A minibinder against a DUF1059 domain-containing protein

The target was a DUF1059 domain-containing protein from unclassified Candidatus Rokubacteria, or possibly one domain of it: MADRRRARASLRSCTTRDAARRRGKEDVMGKVEMEKILRCAEVSGSACAFVARGKTLDEILQQAGKHATEVHKLQVTPELVEAVKKAVKEA

The starting binder had 75 residues: SPNFSAPIIFMAVLVKQELEEEGSSDPKFLRAKLRRLYRVVRKDPENRELARLIRRAMRKPSIRAVYRIIRIILQ

Backbone model:
Amino acid sequence: MADRRRARASLRSCTTRDAARRRGKEDVMGKVEMEKILRCAEVSGSACAFVARGKTLDEILQQAGKHATEVHKLQVTPELVEAVKKAVKEA
Amino acid sequence: SPNFSAPIIFMAVLVKQELEEEGSSDPKFLRAKLRRLYRVVRKDPENRELARLIRRAMRKPSIRAVYRIIRIILQ
Repeated sequence: MADRRRARASLRSCTTRDAARRRGKEDVMGKVEMEKILRCAEVSGSACAFVARGKTLDEILQQAGKHATEVHKLQVTPELVEAVKKAVKEA
Repeated sequence: SPNFSAPIIFMAVLVKQELEEEGSSDPKFLRAKLRRLYRVVRKDPENRELARLIRRAMRKPSIRAVYRIIRIILQ
């Protein structure tokens, strides 16, 4: 009974650790839900499907800047940075 | 800029850059820029005054009128 219960608790602990790992991933995704998302369509008001994801605003700005330069032929300006910041969301 | 939505700011930045790069005073060119600004601004009922200013500028486009509108948005 004790060995079976330890085995079950060990399996539950594995399963709970898997659930906690999934919740930990969701908690890391909760901190990754503090992960930032930028949708070009929300910035530009266009049908552009581009999405930037990152842990920090700097990561978003690097992706958005490259996209803006390559696709929209824009220089990255302080005003564009402010527009991006307004549109960045926590996931 | 804090009072304008991201699409309005984005379009103003885009138009400003196009004017700086091309430098054209052709009314057809300027009217096309104003029309793009109008489309994003008119979607926001809180910006009716700005939308009216853009529409008036489209009747007789000038570089100064376009930059004035850009300044209002980006200031």

The site on the target comprised Glu42 to Gly45 and a stretch from His72 to Ala87, mixing nonpolar side chains (Val43, Leu74, Leu80, Ala83) with charged ones (Glu79, Lys86). The binder met it mainly through its first helix. All structures and outcomes here were computed, and experiments might show otherwise. Each mutant was compared with the parent sequence, the best design up to that point, and mutations were carried forward only where stated.

In I9L+L74A, binder Ile9 had rested on target Ala83 and Lys86, and the binder's own Leu74, in helix 4, on target Glu79. Predicted target engagement was greatly reduced. No reliable pose emerged, so the loss could not be traced to either the reshaped side chain or the shortened one.

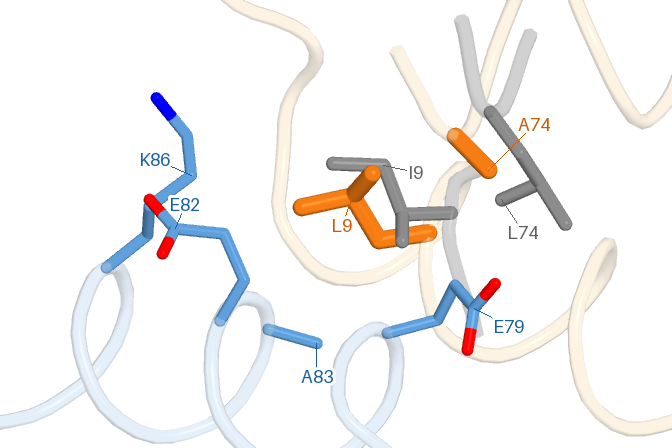
I9L+L74A near target Glu79, Ala83 and Lys86, with old side chains gray, new ones orange and target residues blue. These views use one predicted model apiece and draw its polar contacts as dashes; the text goes by what most predictions agree on, which may be fewer bonds.

P7A+L14F altered two residues in helix 1, Pro7 against target Gly45 and Leu14 against target Leu74. This mutant showed much weaker predicted binding and could not be placed with confidence. The phenyl ring may have crowded the site, or the proline may have been missed.

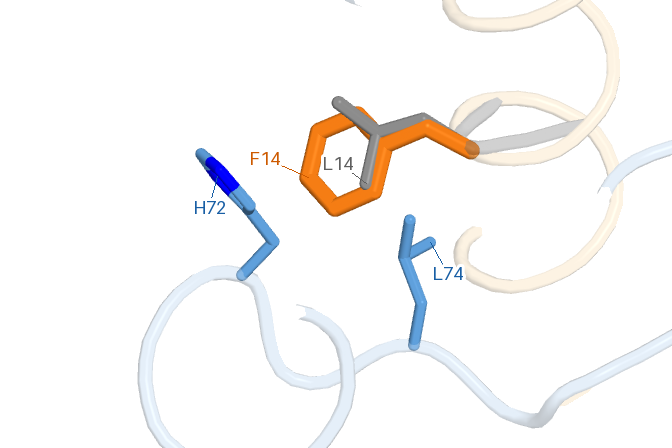
L14F laid onto the parent's pose, beside target His72 and Leu74.

P7A+L74M changed the binder residues lying against target Gly45 and Glu79, respectively. The verdict on modelled binding was strongly unfavorable, again without a dependable pose. The recurrence of P7A cast suspicion on it without isolating it.

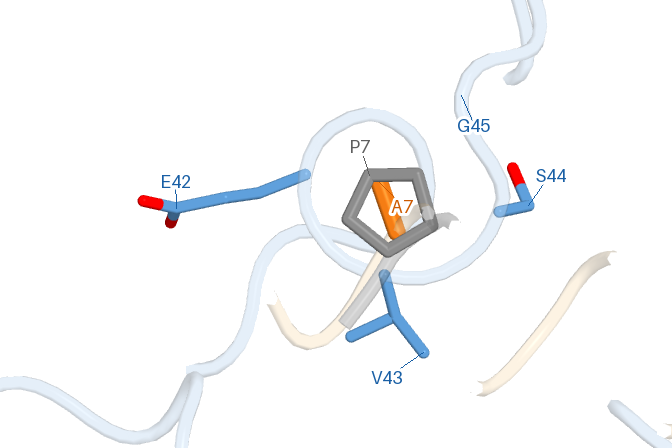
P7A beside target Glu42, Val43, Ser44 and Gly45.

In F4Y+K16R, binder loop residue Phe4 had made a backbone hydrogen bond to target Lys86, while Lys16 in helix 1 had only grazed target Glu79. Predicted binding was sharply up, and this mutant became the parent sequence. Tyr4 kept the backbone bond, and Arg16 formed a salt bridge with Glu79. Arginine's longer reach and broad guanidinium group, well suited to a carboxylate, offered the likeliest explanation, although neither mutation was tested alone.

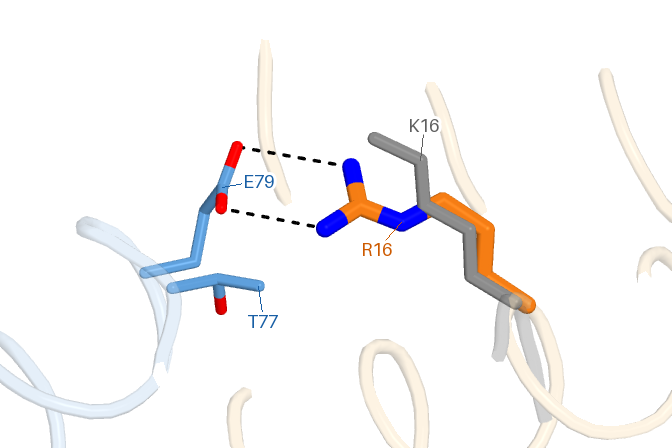
K16R beside target Thr77 and Glu79.

V13A+L14Q replaced neighbors in helix 1 that had touched target Glu79 and Leu74, respectively. The calculation suggested far poorer binding and gave no trustworthy pose. Shrinking one side chain and making the other polar probably removed useful hydrophobic surface.

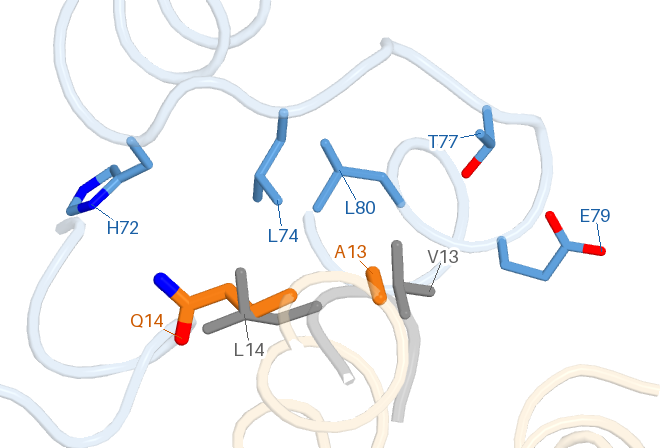
V13A+L14Q near target Leu74, Glu79 and Leu80.

V13N+R16K changed two binder residues that met target Glu79, one by packing and one by the salt bridge. Predicted engagement was reduced. Asn13 hydrogen-bonded to target Thr77 and touched Leu80, but Lys16 held no lasting contact. Binder Ala6 shifted from target Ala83 to Val43, and binder Ile9 left target Lys86. The new hydrogen bond apparently did not repay these losses.

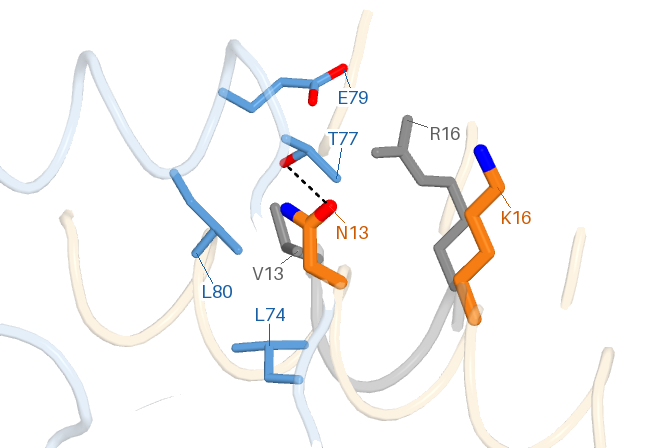
V13N+R16K near target Thr77, Glu79 and Leu80.

In P7A+R59K, binder Pro7 had lain against target Gly45, while Arg59 in helix 3 had no stable partner on the target. The mutant showed greatly reduced binding in the model. Ala7 merely brushed target Val43, Lys59 stayed unengaged, and binder Gln17 lost its packing against target Gln75. Every pairing of P7A had now fared badly, suggesting that the rigid proline helped position the start of helix 1.

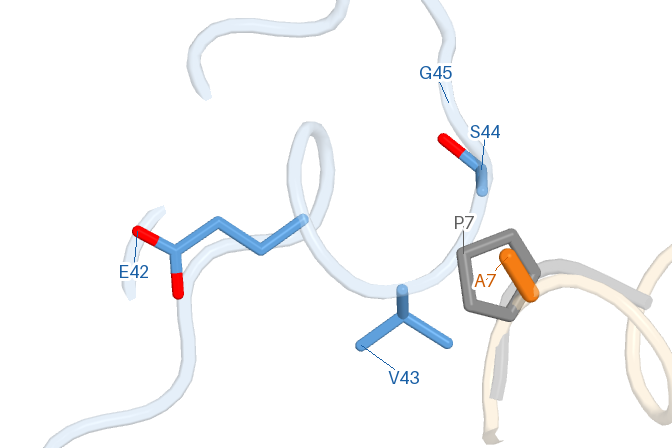
P7A with the target segment from Glu42 to Gly45.

In P2N+F10Y, binder loop residue Pro2 had skimmed target Glu82 and Lys86, and Phe10 in helix 1 had sat among target Val43, Ser44, His72, Leu74 and Leu80. The verdict on predicted binding was favorable, and both mutations entered the parent sequence. Asn2 gained a backbone hydrogen bond to Lys86, while Tyr10 kept the ring's contacts except His72. A loop freed from proline may have met the lysine more easily, though the tyrosine could also have contributed.

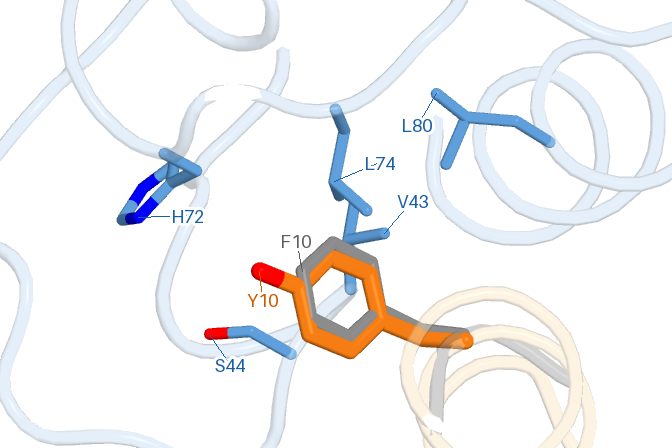
F10Y among target Val43, Ser44, His72, Leu74 and Leu80.

M11Q+K33L altered positions in binder helices 1 and 2, neither in regular contact with the target. Computed binding was steeply down. The new residues made no lasting contact either, so the interface did not explain the result; an effect on the binder's own fold was possible.

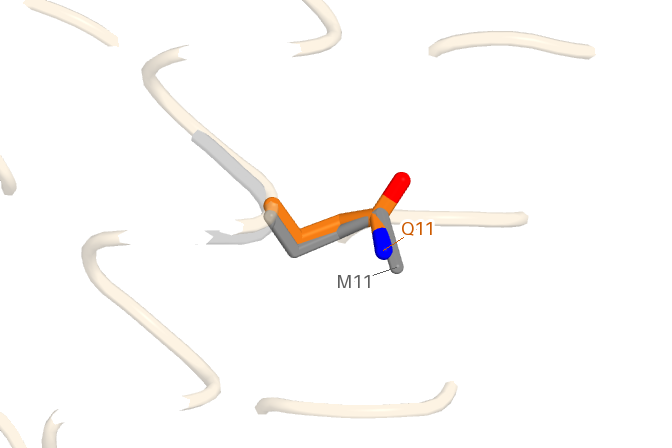
M11Q in the binder, with no target residue close enough to draw.

V13M+E18L changed binder Val13, which leaned on target Glu79, and Glu18, a helix 1 residue outside the interface. Modelling suggested much poorer binding. Met13 reached target Leu74 and Leu80 as well as Glu79, while Leu18 remained uninvolved. Wider contact did not ensure a better fit, perhaps because methionine crowded its neighbors.

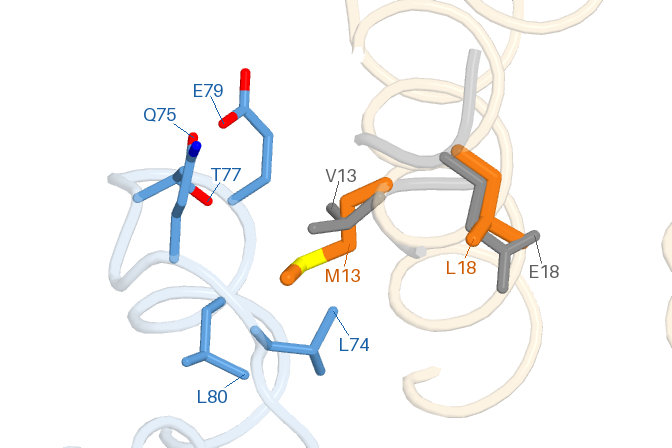
V13M+E18L near target Leu74, Gln75, Glu79 and Leu80.

R42S+L53R replaced residues in binder helices 2 and 3 that had no persistent target contact. Predicted engagement was comparable to that of the parent sequence, which was retained. Neither replacement engaged the target, consistent with the neutral result.

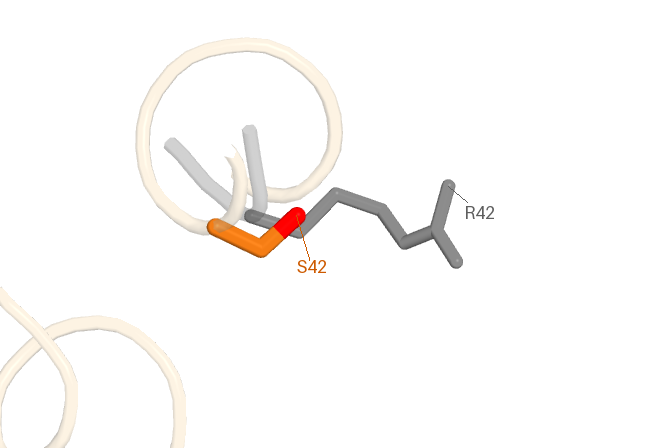
R42S in the binder, with no target residue within drawing range.

In V13M+L14A, the original binder residues had rested on target Glu79 and Leu74. The mutant showed essentially unchanged predicted binding and was not adopted. Met13 covered target Leu74, Glu79 and Leu80, Ala14 scarcely reached that Leu74, and binder Ile9 gained target Glu82. The small alanine may have made room for methionine to take over some of the packing of Leu14.

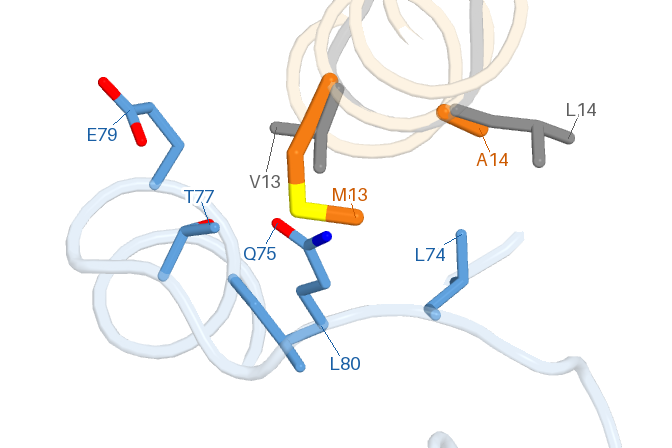
V13M+L14A near target Leu74, Glu79 and Leu80.

V13M+K43R paired the same change opposite target Glu79 with one at binder Lys43, an unengaged residue in helix 2. The computed verdict on binding was strongly unfavorable. Met13 touched target Glu79 and Leu80, Arg43 grazed target Gly45, and binder Tyr10 lost Leu80. With binder Leu14 still present, methionine may have displaced the aromatic ring.

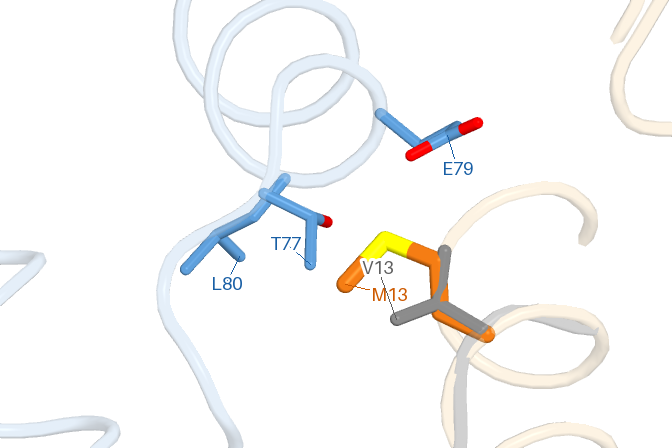
V13M beside target Thr77, Glu79 and Leu80.

I8V+V13M shortened binder Ile8, a helix 1 residue without a settled target contact, and lengthened Val13 against target Glu79. Predicted binding was far down. Val8 stayed out of the interface, Met13 met target Glu79 and Leu80, and binder Tyr10 again lost Leu80. The repetition supported the idea of competition for that leucine.

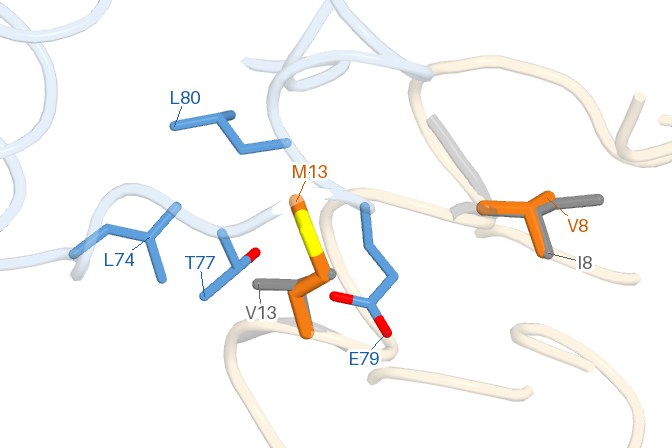
I8V+V13M with target Leu74, Thr77, Glu79 and Leu80.

In A6K+Q17R, binder Ala6 had faced target Ala83, while Gln17, farther along helix 1, had hydrogen-bonded to the backbone of target Lys73 and Gln75 and lain against its Leu74 and Gln75. The prediction pointed to far poorer binding, with no reliable pose. Long cationic side chains plausibly suited neither the close approach at position 6 nor the amide's bonding geometry at position 17.

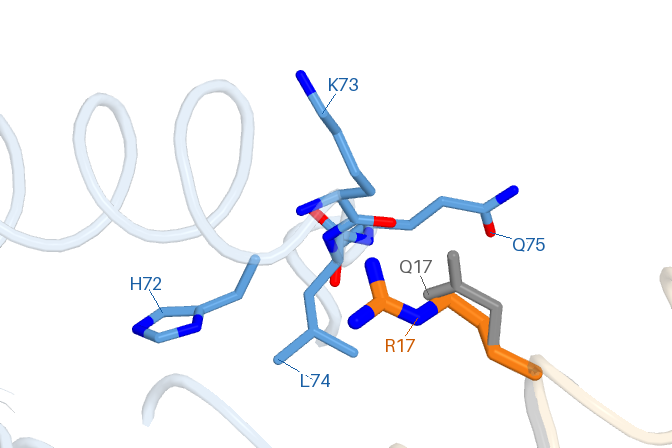
Q17R laid onto the parent's pose, beside target His72, Lys73, Leu74 and Gln75.

N2P+V13I restored proline where binder Asn2 had bonded to target Lys86 and enlarged the valine next to target Glu79. Modelled engagement was greatly reduced. Pro2 only brushed Lys86, and although Ile13 touched target Glu79 and Leu80, binder Ala6 and Ile9 lost target Ala83 and Glu79, respectively. Both the missing hydrogen bond and a nudged helix may have counted.

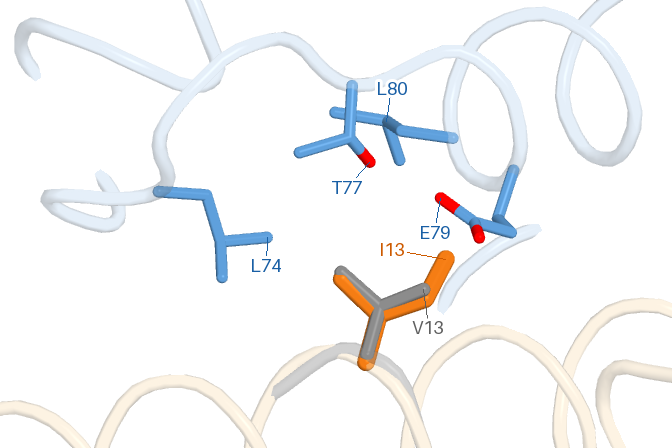
V13I among target Leu74, Thr77, Glu79 and Leu80.

A6I+V13L enlarged the binder residues facing target Ala83 and Glu79. This mutant showed much lower predicted binding, and its placement was uncertain. Extra bulk on the same face probably kept helix 1 from seating closely.

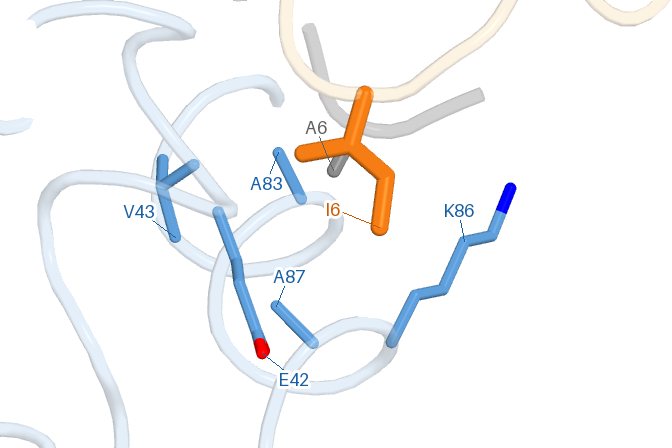
A6I near target Val43, Ala83, Lys86 and Ala87.

In P7H+R16N, binder Pro7 had by now only skimmed target Glu42 to Gly45, while binder Arg16 held the salt bridge to target Glu79. The verdict on expected binding was heavily unfavorable. His7 hydrogen-bonded to the backbone of target Ser44 and packed against Ser44 and Gly45, and binder Val13 gained target Leu80, but Asn16 found no lasting partner. Losing the salt bridge, the proline or both seemingly outweighed the gains.

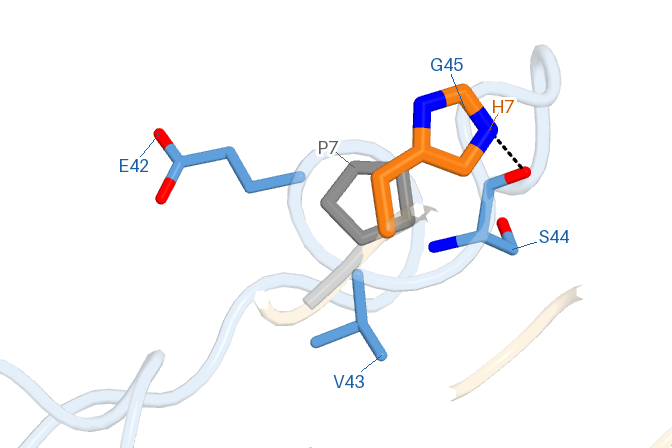
P7H beside target Glu42, Val43, Ser44 and Gly45.

The best design overall carried P2N+F4Y+F10Y+K16R, had a confidently modelled interface, and was predicted to bind far better than the start: SNNYSAPIIYMAVLVRQELEEEGSSDPKFLRAKLRRLYRVVRKDPENRELARLIRRAMRKPSIRAVYRIIRIILQ

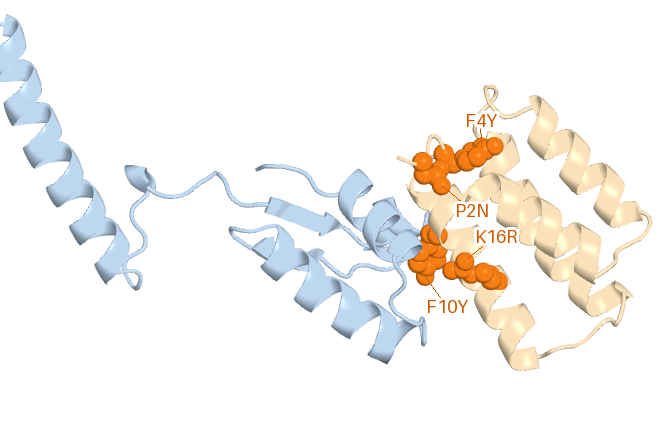
The final complex, with the target pale blue, the binder pale orange and the side chains of P2N+F4Y+F10Y+K16R as orange spheres.

The predictions favored a closely seated helix with a nonpolar face and polar anchors at either end. At its center, an aromatic ring at binder position 10 lay among target Val43, Ser44, Leu74 and Leu80, flanked by the binder's small Ala6 and aliphatic Ile9, Val13 and Leu14. At one end, binder Arg16 paired with target Glu79, which the binder's Leu74 also touched, and the amide of binder Gln17 engaged the target backbone at Lys73 and Gln75. At the other, binder Asn2 and Tyr4 made backbone hydrogen bonds to target Lys86, and proline was preferred at binder position 7.

The predictions argued against bulk at binder position 6, giving up the arginine at 16, and enlarging position 13 while leucine remained at 14. New contacts generally did not pay when established ones were lost, and changes outside the interface were not always harmless. Because every mutant carried a pair of mutations, these preferences for individual positions remained inferences.